The target is a conserved protein from Methanothermobacter.

Target sequence: MLSDDKAALYVTGDSLSERALENLMDVIDDRVELEVVNVLEKPWLARERGIIAIPTLERLNPGPERRVIGDLSDADALRRFLGI

Starting binder sequence: SIPTEFGNVSLETVFESLKTTAKALPAIIGPPKKLADEVVKKLEKIYKERPDISPEELIKEFIKLLEELVKKLKDEEQKKWLKELINAFFEYLN

Predicted starting complex, target first:
């Protein structure tokens, strides 16, 4: 059921971020442990982790770490990015 | 650095991401909101006046706006973090 796959989505609550989250949730379920980081609430995490744009999806596990910016609208590309 | 890419790249998506990023700068890096709002307004003007601009050229224009912002800042830490952001976009383009 639950795997070791981990990801983070960096958002601000804007409409683009909402679309990215919706698209991500349509693709994943309990296969990926997802952290949603609102960078307005936790700006130090965006700085510490070097996030350059919003929204950004970060694949934390499996490695290596990779990132994609945007609304995540291509479900097949998103599955390939996540390895699911 | 962590490999980063724009996903399904369209001009609209790139524009919205750059705009959202600029609006978040006061929280993430700390420039005054007034200066970040100037970046947003200039980006919006470019988007409106150059409807055929490529996503890559829009990112180049955004880099220029961020470079102008650096010149207006007094806080050396804010300048450093903003320069790191600028370099990341430059590396993405190259």
């Amino acid at each position: 059921m639950l795997s070791d796959d981990k990801a983070a989505l960096y958002v601000t609550g804007d409409s683009l971020s909402e679309r990215a989250l919706e698209n991500l949730m349509d693709v994943i379920d309990d296969r990926v442990e997802l952290e949603v980081v609102n960078v307005l609430e936790k700006p130090w995490l965006a700085r510490e982790r070097g996030i350059i744009a919003i929204p950004t999806l970060e694949r934390l596990n499996p490695g290596p770490e990779r990132r994609v910016i945007g609304d995540l609208s291509d479900a097949d590309a998103l599955r390939r990015f996540l390895g699911i | 650095s962590i490999p980063t890419e724009f996903g399904n790249v369209s001009l609209e998506t790139v524009f919205e991401s750059l705009k959202t990023t600029a609006k978040a700068l006061p929280a993430i890096i700390g420039p005054p909101k007034k200066l970040a709002d100037e970046v947003v307004k200039k980006l919006e003007k470019i988007y409106k006046e150059r409807p055929d601009i490529s996503p890559e050229e829009l990112i180049k224009e955004f880099i220029k706006l961020l470079e102008e912002l650096v010149k207006k800042l007094k806080d050396e830490e804010q300048k450093k973090w903003l320069k790191e952001l600028i370099n990341a976009f430059f590396e993405y383009l190259n």

All structures and binding outcomes here are computed predictions, with no measurements behind them.

Binder Gly7, in a loop, forms a backbone hydrogen bond with target Ile69. Does Gly7Val tend to improve or spoil predicted binding?

Result: It seems to do neither, so the starting design remains the baseline. Valine keeps the bond and adds contact with target Val68, suggesting that a side chain fits here but contributes little.

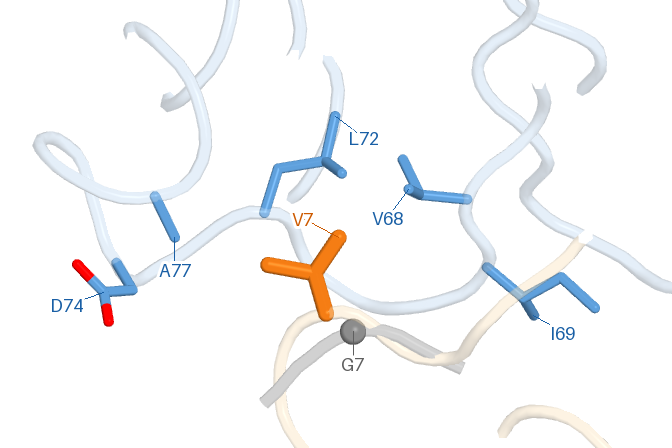
Gly7Val, with the old side chain gray, the new one orange, and target residues including Val68 and Ile69 blue. Dashes in these pictures mark polar contacts in a single prediction; some don't hold up in repeat predictions, and the text doesn't count them.

Binder loop residue Ile2 lies against target Glu65, Arg66 and Arg67, while Thr21, in helix 1, touches target Ala53 and hydrogen-bonds to the Ile54 backbone. What do Ile2Asp and Thr21Arg together do to the interaction?

Result: Nothing notable; the modelled interaction holds, and neither edit is kept. Asp2 has no lasting contact, while Arg21 bonds to the target's Ile51 backbone and lies along Ile52 to Ile54. The binder shifts, and new contacts through its Phe6 and Thr13 may offset losses at Pro3 and Thr4.

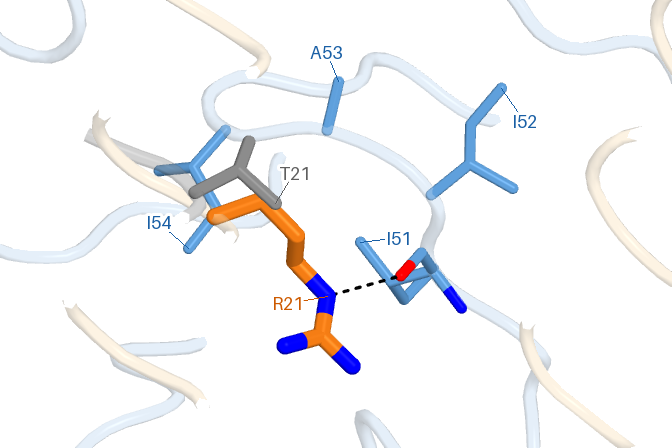
Thr21Arg beside target Ile51, Ile52, Ala53 and Ile54.

Glu5, in the binder's strand, pairs backbone to backbone with target Arg67 and Ile69 and touches Val68. Does Glu5Leu make the association less stable?

Result: Yes, it is predicted to be less stable, and the baseline stands. Leucine only grazes target Val68 and Ile69, and the loss of backbone pairing is the likely cost.

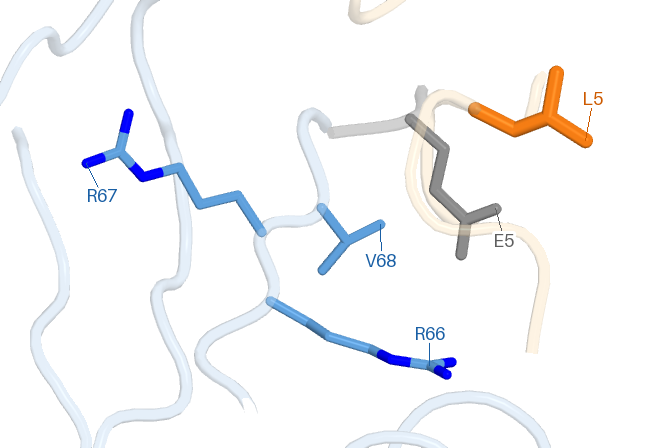
Glu5Leu near target Arg66, Arg67 and Val68.

Binder Leu85, in helix 4, rests on target Ile52. Does the Leu85Val variant show enhanced affinity over the baseline?

Result: No, predicted affinity is comparable, and leucine stays. Valine still reaches target Ile52, so a smaller hydrophobic side chain appears sufficient.

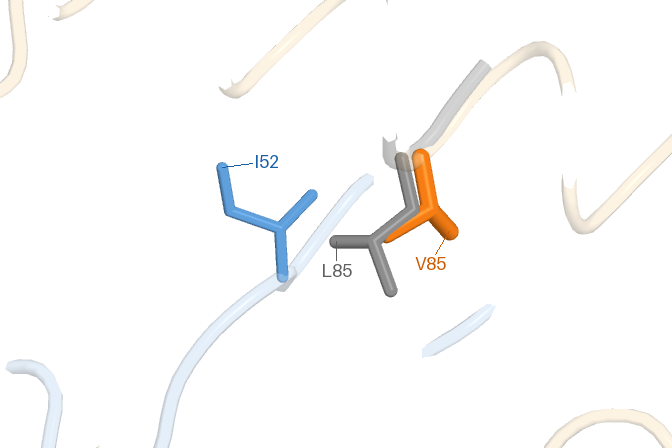
Leu85Val beside target Ile52.

Binder Ala88, also in helix 4, touches the same target Ile52. Will the target be bound less tightly after Ala88Gly?

Result: No, tighter binding is predicted, and this variant becomes the baseline. Gly88 scarcely meets target Ile52, but binder Phe89 now settles against it. Although glycine usually destabilizes helices, removing the methyl group may let the larger neighbor approach.

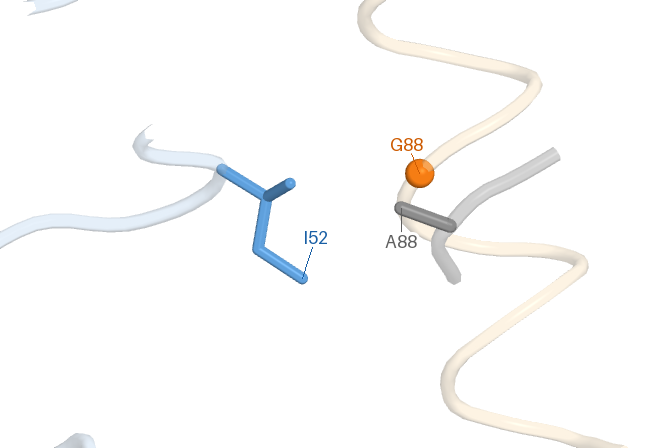
Ala88Gly beside target Ile52.

Binder Ser17, in helix 1, hydrogen-bonds to the target's Ile54 backbone, and binder Leu85 contacts target Ile52. Is the combined effect of Ser17Val and Leu85Ile on affinity enhancing, neutral or detrimental?

Result: Enhancing, by prediction, and both edits join the baseline. Val17 trades the hydrogen bond for contact with target Leu16 and Ile69, while Ile85 stays on target Ile52. Covering more hydrophobic surface plausibly helps, but neither edit can be credited alone.

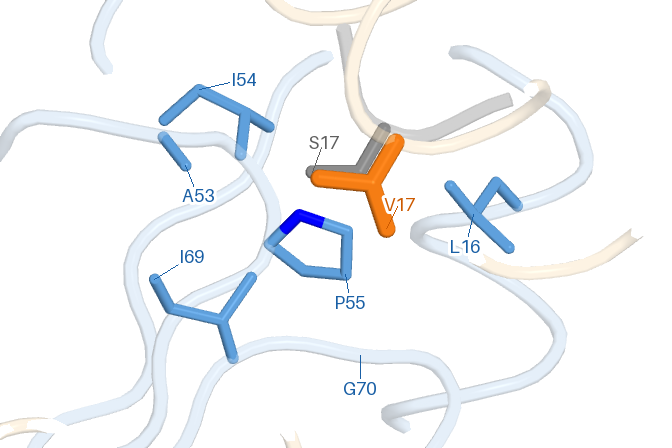
Ser17Val among target Leu16, Ile54 and Ile69.

Binder Pro3, in a loop, makes a backbone hydrogen bond with target Arg67. Is Pro3Lys expected to improve or spoil binding?

Result: Neither is expected, and proline stays. Lysine puts a positive charge near target Arg66, but the backbone bond survives, which may explain the tolerance.

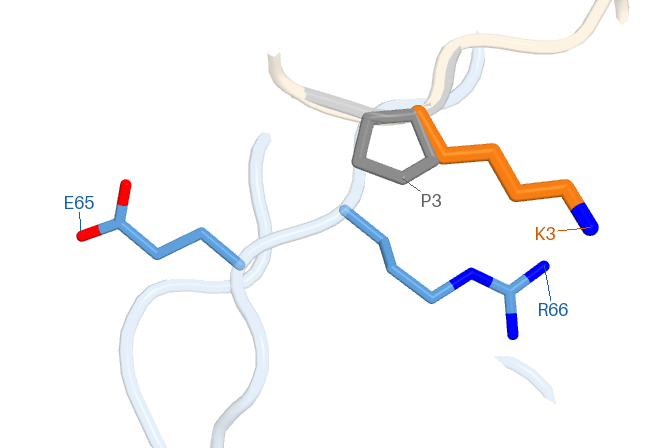
Pro3Lys near target Glu65 and Arg66.

Binder Glu5 pairs with the backbone of target Arg67 and Ile69 and leans on Val68. What does Glu5Ile do to the interaction?

Result: The computed interaction holds steady, and the baseline is unchanged. Unlike leucine, isoleucine preserves all these contacts, suggesting that backbone pairing matters more here than glutamate's charge.

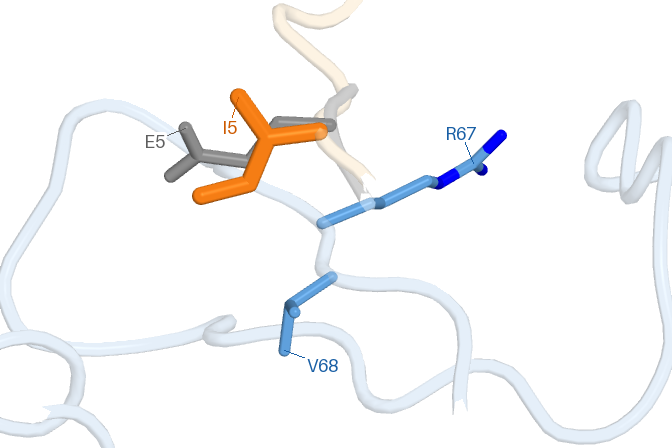
Glu5Ile alongside target Arg67 and Val68.

Binder loop residue Asn8 hydrogen-bonds to target Ser73. Does Asn8Asp destabilize the association?

Result: No, predicted stability is about the same, and the edit is set aside. Aspartate loses the bond and sits near the like-charged target Asp71, so this position probably contributes little.

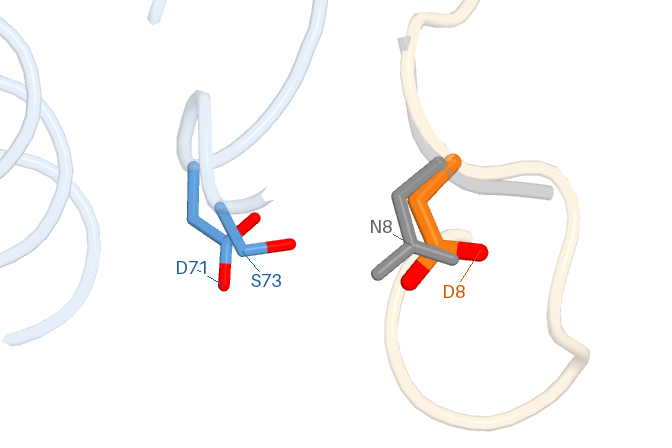
Asn8Asp near target Asp71 and Ser73.

Phe6, in the binder's strand, rests on target Ile69, and binder Val17 touches target Leu16 and Ile69. Does a variant with Phe6Asp and Val17Ser have higher affinity than the baseline?

Result: No, predicted affinity is greatly diminished, and both edits are dropped. Asp6 makes no steady contact, and Ser17 regains its bond to the target's Ile54 backbone. The binder shifts, its Ile2 and Pro3 losing hold of target Arg67. Stripping hydrophobic cover from target Ile69 is a likely cause, though each edit's share is unknown.

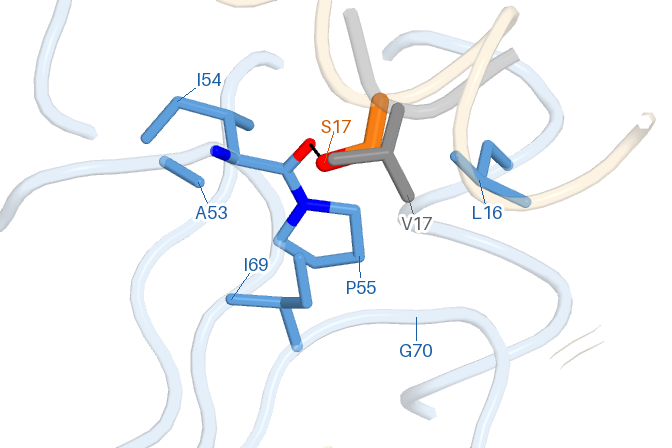
Val17Ser among target Leu16, Ile54 and Ile69.

Binder Pro3 bonds to the target's Arg67 backbone. Binder Ile28, in helix 1, nestles against target Val39 and Ala46, its backbone bonding to Arg47. Will the target be held less tightly after Pro3Arg and Ile28Gln?

Result: Yes, looser binding is predicted, so the baseline stands. Arg3 keeps the backbone bond but sits near the positive target Arg66. Gln28 only brushes target Pro43, Ala46 and Ile51, while binder Glu84 gains a salt bridge to target Arg47. Since lysine is tolerated at position 3, losing Ile28's contacts is the likelier cause, though it is not tested alone.

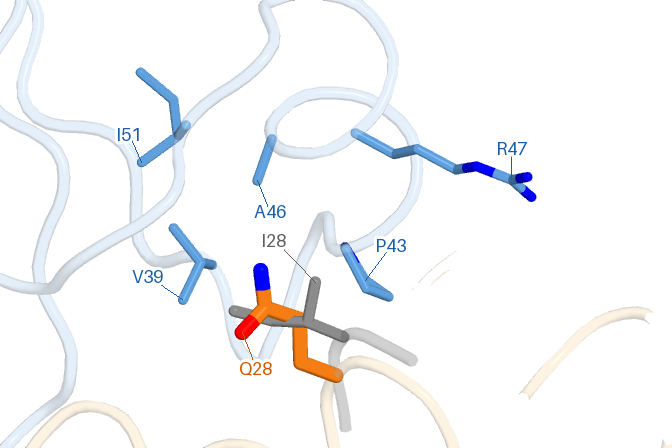
Ile28Gln near target Val39, Pro43, Ala46, Arg47 and Ile51.

Binder Glu5 pairs with target Arg67 and Ile69, and binder Phe6 covers that same Ile69. How would you classify Glu5Trp with Phe6Tyr: enhancing, neutral or detrimental?

Result: Detrimental to computed affinity, and neither is kept. Trp5 touches target Ile69 without backbone pairing. Tyr6 bonds to the backbones of target Ile69, Asp74 and Leu78 and contacts nearby residues. Binder Pro3 also gains contacts, while Ile2 loses its own. Disturbing the original strand pairing may outweigh the gains.

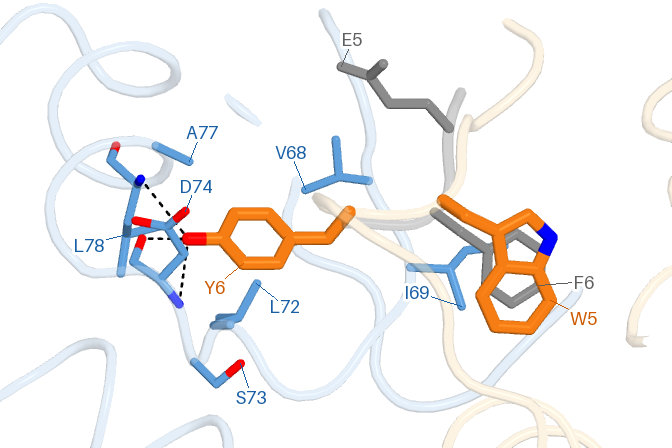
Glu5Trp and Phe6Tyr with target residues including Val68, Ile69, Asp74 and Leu78.

Binder Tyr92, in helix 4, has no consistent contact with the target. Does Tyr92Ile tend to improve or spoil binding?

Result: It tends to improve predicted binding and enters the baseline. Ile92 only skims target Ile52 and Ile69. Elsewhere, binder Thr13 meets target Asp71, and binder Asn8 loses its bond to target Ser73. These small changes do not clearly explain the gain.

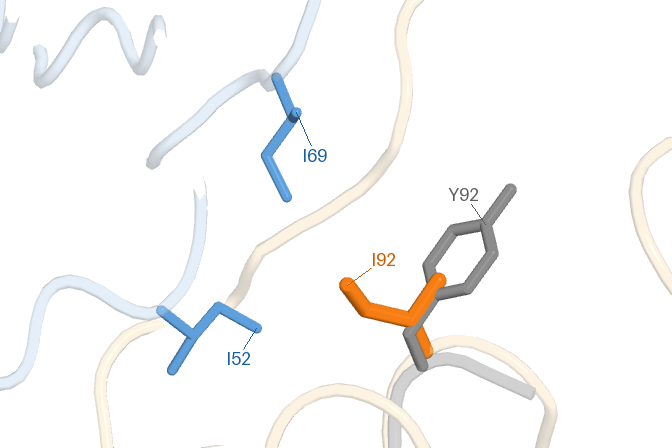
Tyr92Ile near target Ile52 and Ile69.

Binder Trp81, in helix 4, lies against target Arg47. What does Trp81Asp do to the interaction?

Result: Nothing notable is predicted, and tryptophan stays. The short aspartate hardly reaches target Arg47, which suggests that the aromatic contact is dispensable.

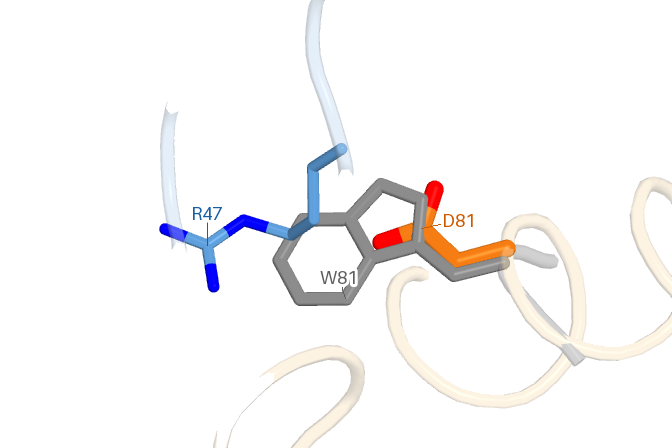
Trp81Asp beside target Arg47.

Trp81Glu replaces the same binder ring, resting on target Arg47, with a longer acidic side chain. Does the association become less stable?

Result: No, modelled stability is much the same, and the baseline holds. Glutamate touches target Arg47 without a salt bridge appearing, so the opposite charge seems to offer no advantage.

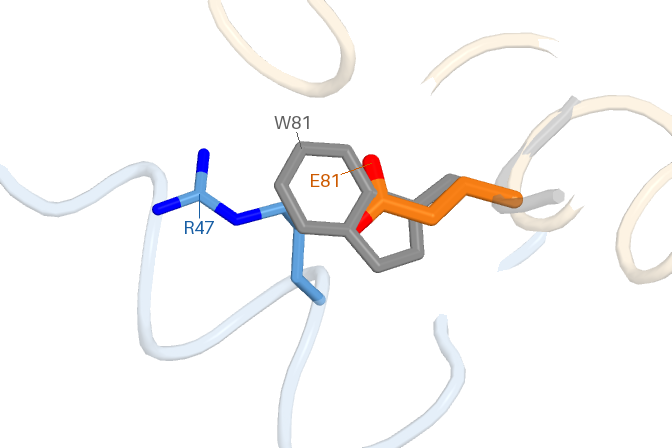
Trp81Glu beside target Arg47.

Binder Glu5 pairs with target Arg67 and Ile69, while binder Val17 contacts target Leu16 and Ile69. Do Glu5Val and Val17Ile enhance affinity over the baseline?

Result: No, predicted affinity is diminished, and both are discarded. Ile17 keeps valine's partners, but Val5 loses the pairing and barely reaches target Ile69. The resemblance to Glu5Leu points to position 5 without proving it. Why isoleucine preserves the pairing there and the similar valine does not is unclear.

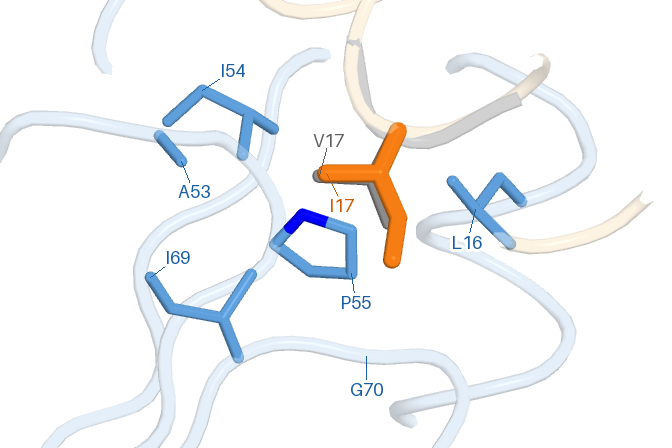
Val17Ile among target Leu16, Ile54 and Ile69.

Binder Thr13, in helix 1, touches target Asp71, and binder Phe89, in helix 4, sits on target Ile52. Will the target be bound less tightly after Thr13Ala and Phe89Tyr?

Result: No, about equally tight binding is expected, and neither edit is carried forward. Ala13 loses contact, while Tyr89 stays on target Ile52 and hydrogen-bonds to its backbone. Binder Val17 leaves target Leu16, and binder Thr20 loses its bond to target Asp14, so gains and losses may cancel.

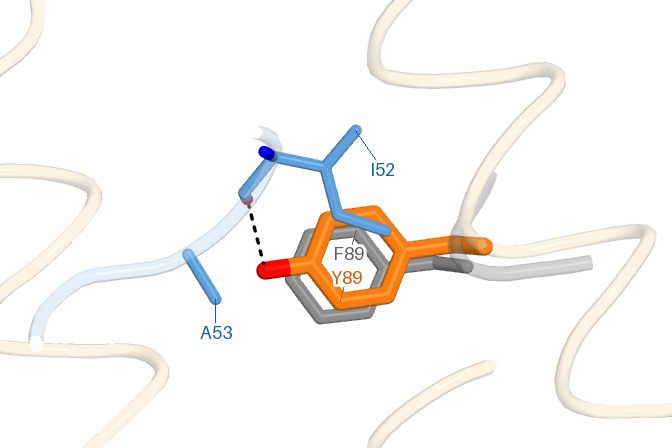
Phe89Tyr beside target Ile52 and Ala53.

Phe89Trp enlarges the binder ring that sits on target Ile52. Is its effect on affinity enhancing, neutral or detrimental?

Result: Neutral in the prediction, so phenylalanine stays. Trp89 contacts target Ile52 and Ala53 and bonds to the Ile52 backbone, while binder Asn8 meets target Asp74. The new hydrogen bond may merely replace one with water.

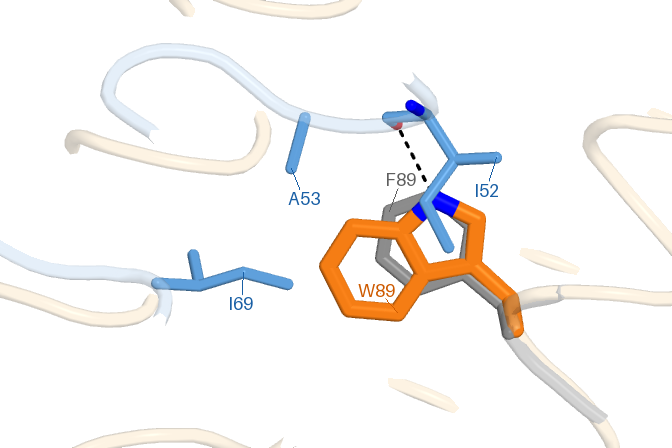
Phe89Trp near target Ile52, Ala53 and Ile69.

The best design overall carries Ser17Val, Leu85Ile, Ala88Gly and Tyr92Ile, and is predicted to bind far better than the starting design.

Final binder sequence: SIPTEFGNVSLETVFEVLKTTAKALPAIIGPPKKLADEVVKKLEKIYKERPDISPEELIKEFIKLLEELVKKLKDEEQKKWLKEIINGFFEILN

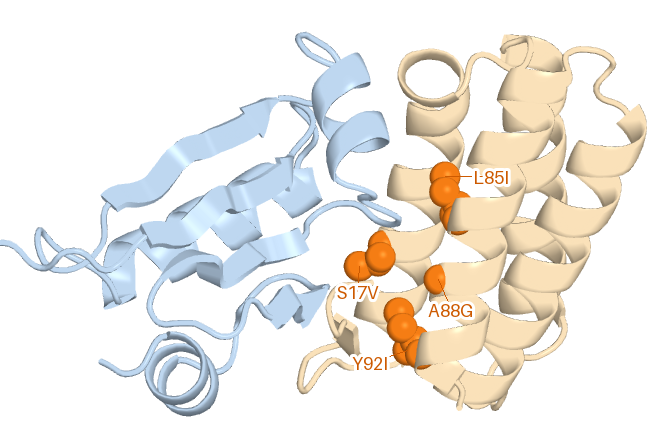
The final complex, with the target pale blue, the binder pale orange, and side chains that differ from the start as orange spheres.

The predictions favor a binder whose residues 3, 5 and 7 pair with the target backbone at Arg67 and Ile69. Glutamate or isoleucine at position 5 supports this pairing. Around it, they favor hydrophobic side chains: binder Phe6 and Val17 on target Ile69, with Val17 also reaching target Leu16, binder Ile28 on target Val39 and Ala46, and binder Ile85 and an aromatic residue 89 on target Ile52. Glycine is preferred to alanine at 88, and isoleucine to tyrosine at 92. Binder Thr20 and Thr21 add hydrogen bonds, and Glu16 forms a salt bridge with target Arg19, though none is tested alone.

Binder positions 3, 8 and 81 accept charged residues without predicted benefit, and extra contacts do not reliably help. The predictions argue against edits that break the pairing at position 5 and, on the evidence of combined edits only, against trading the hydrophobic side chains at 6, 17 and 28 for polar ones.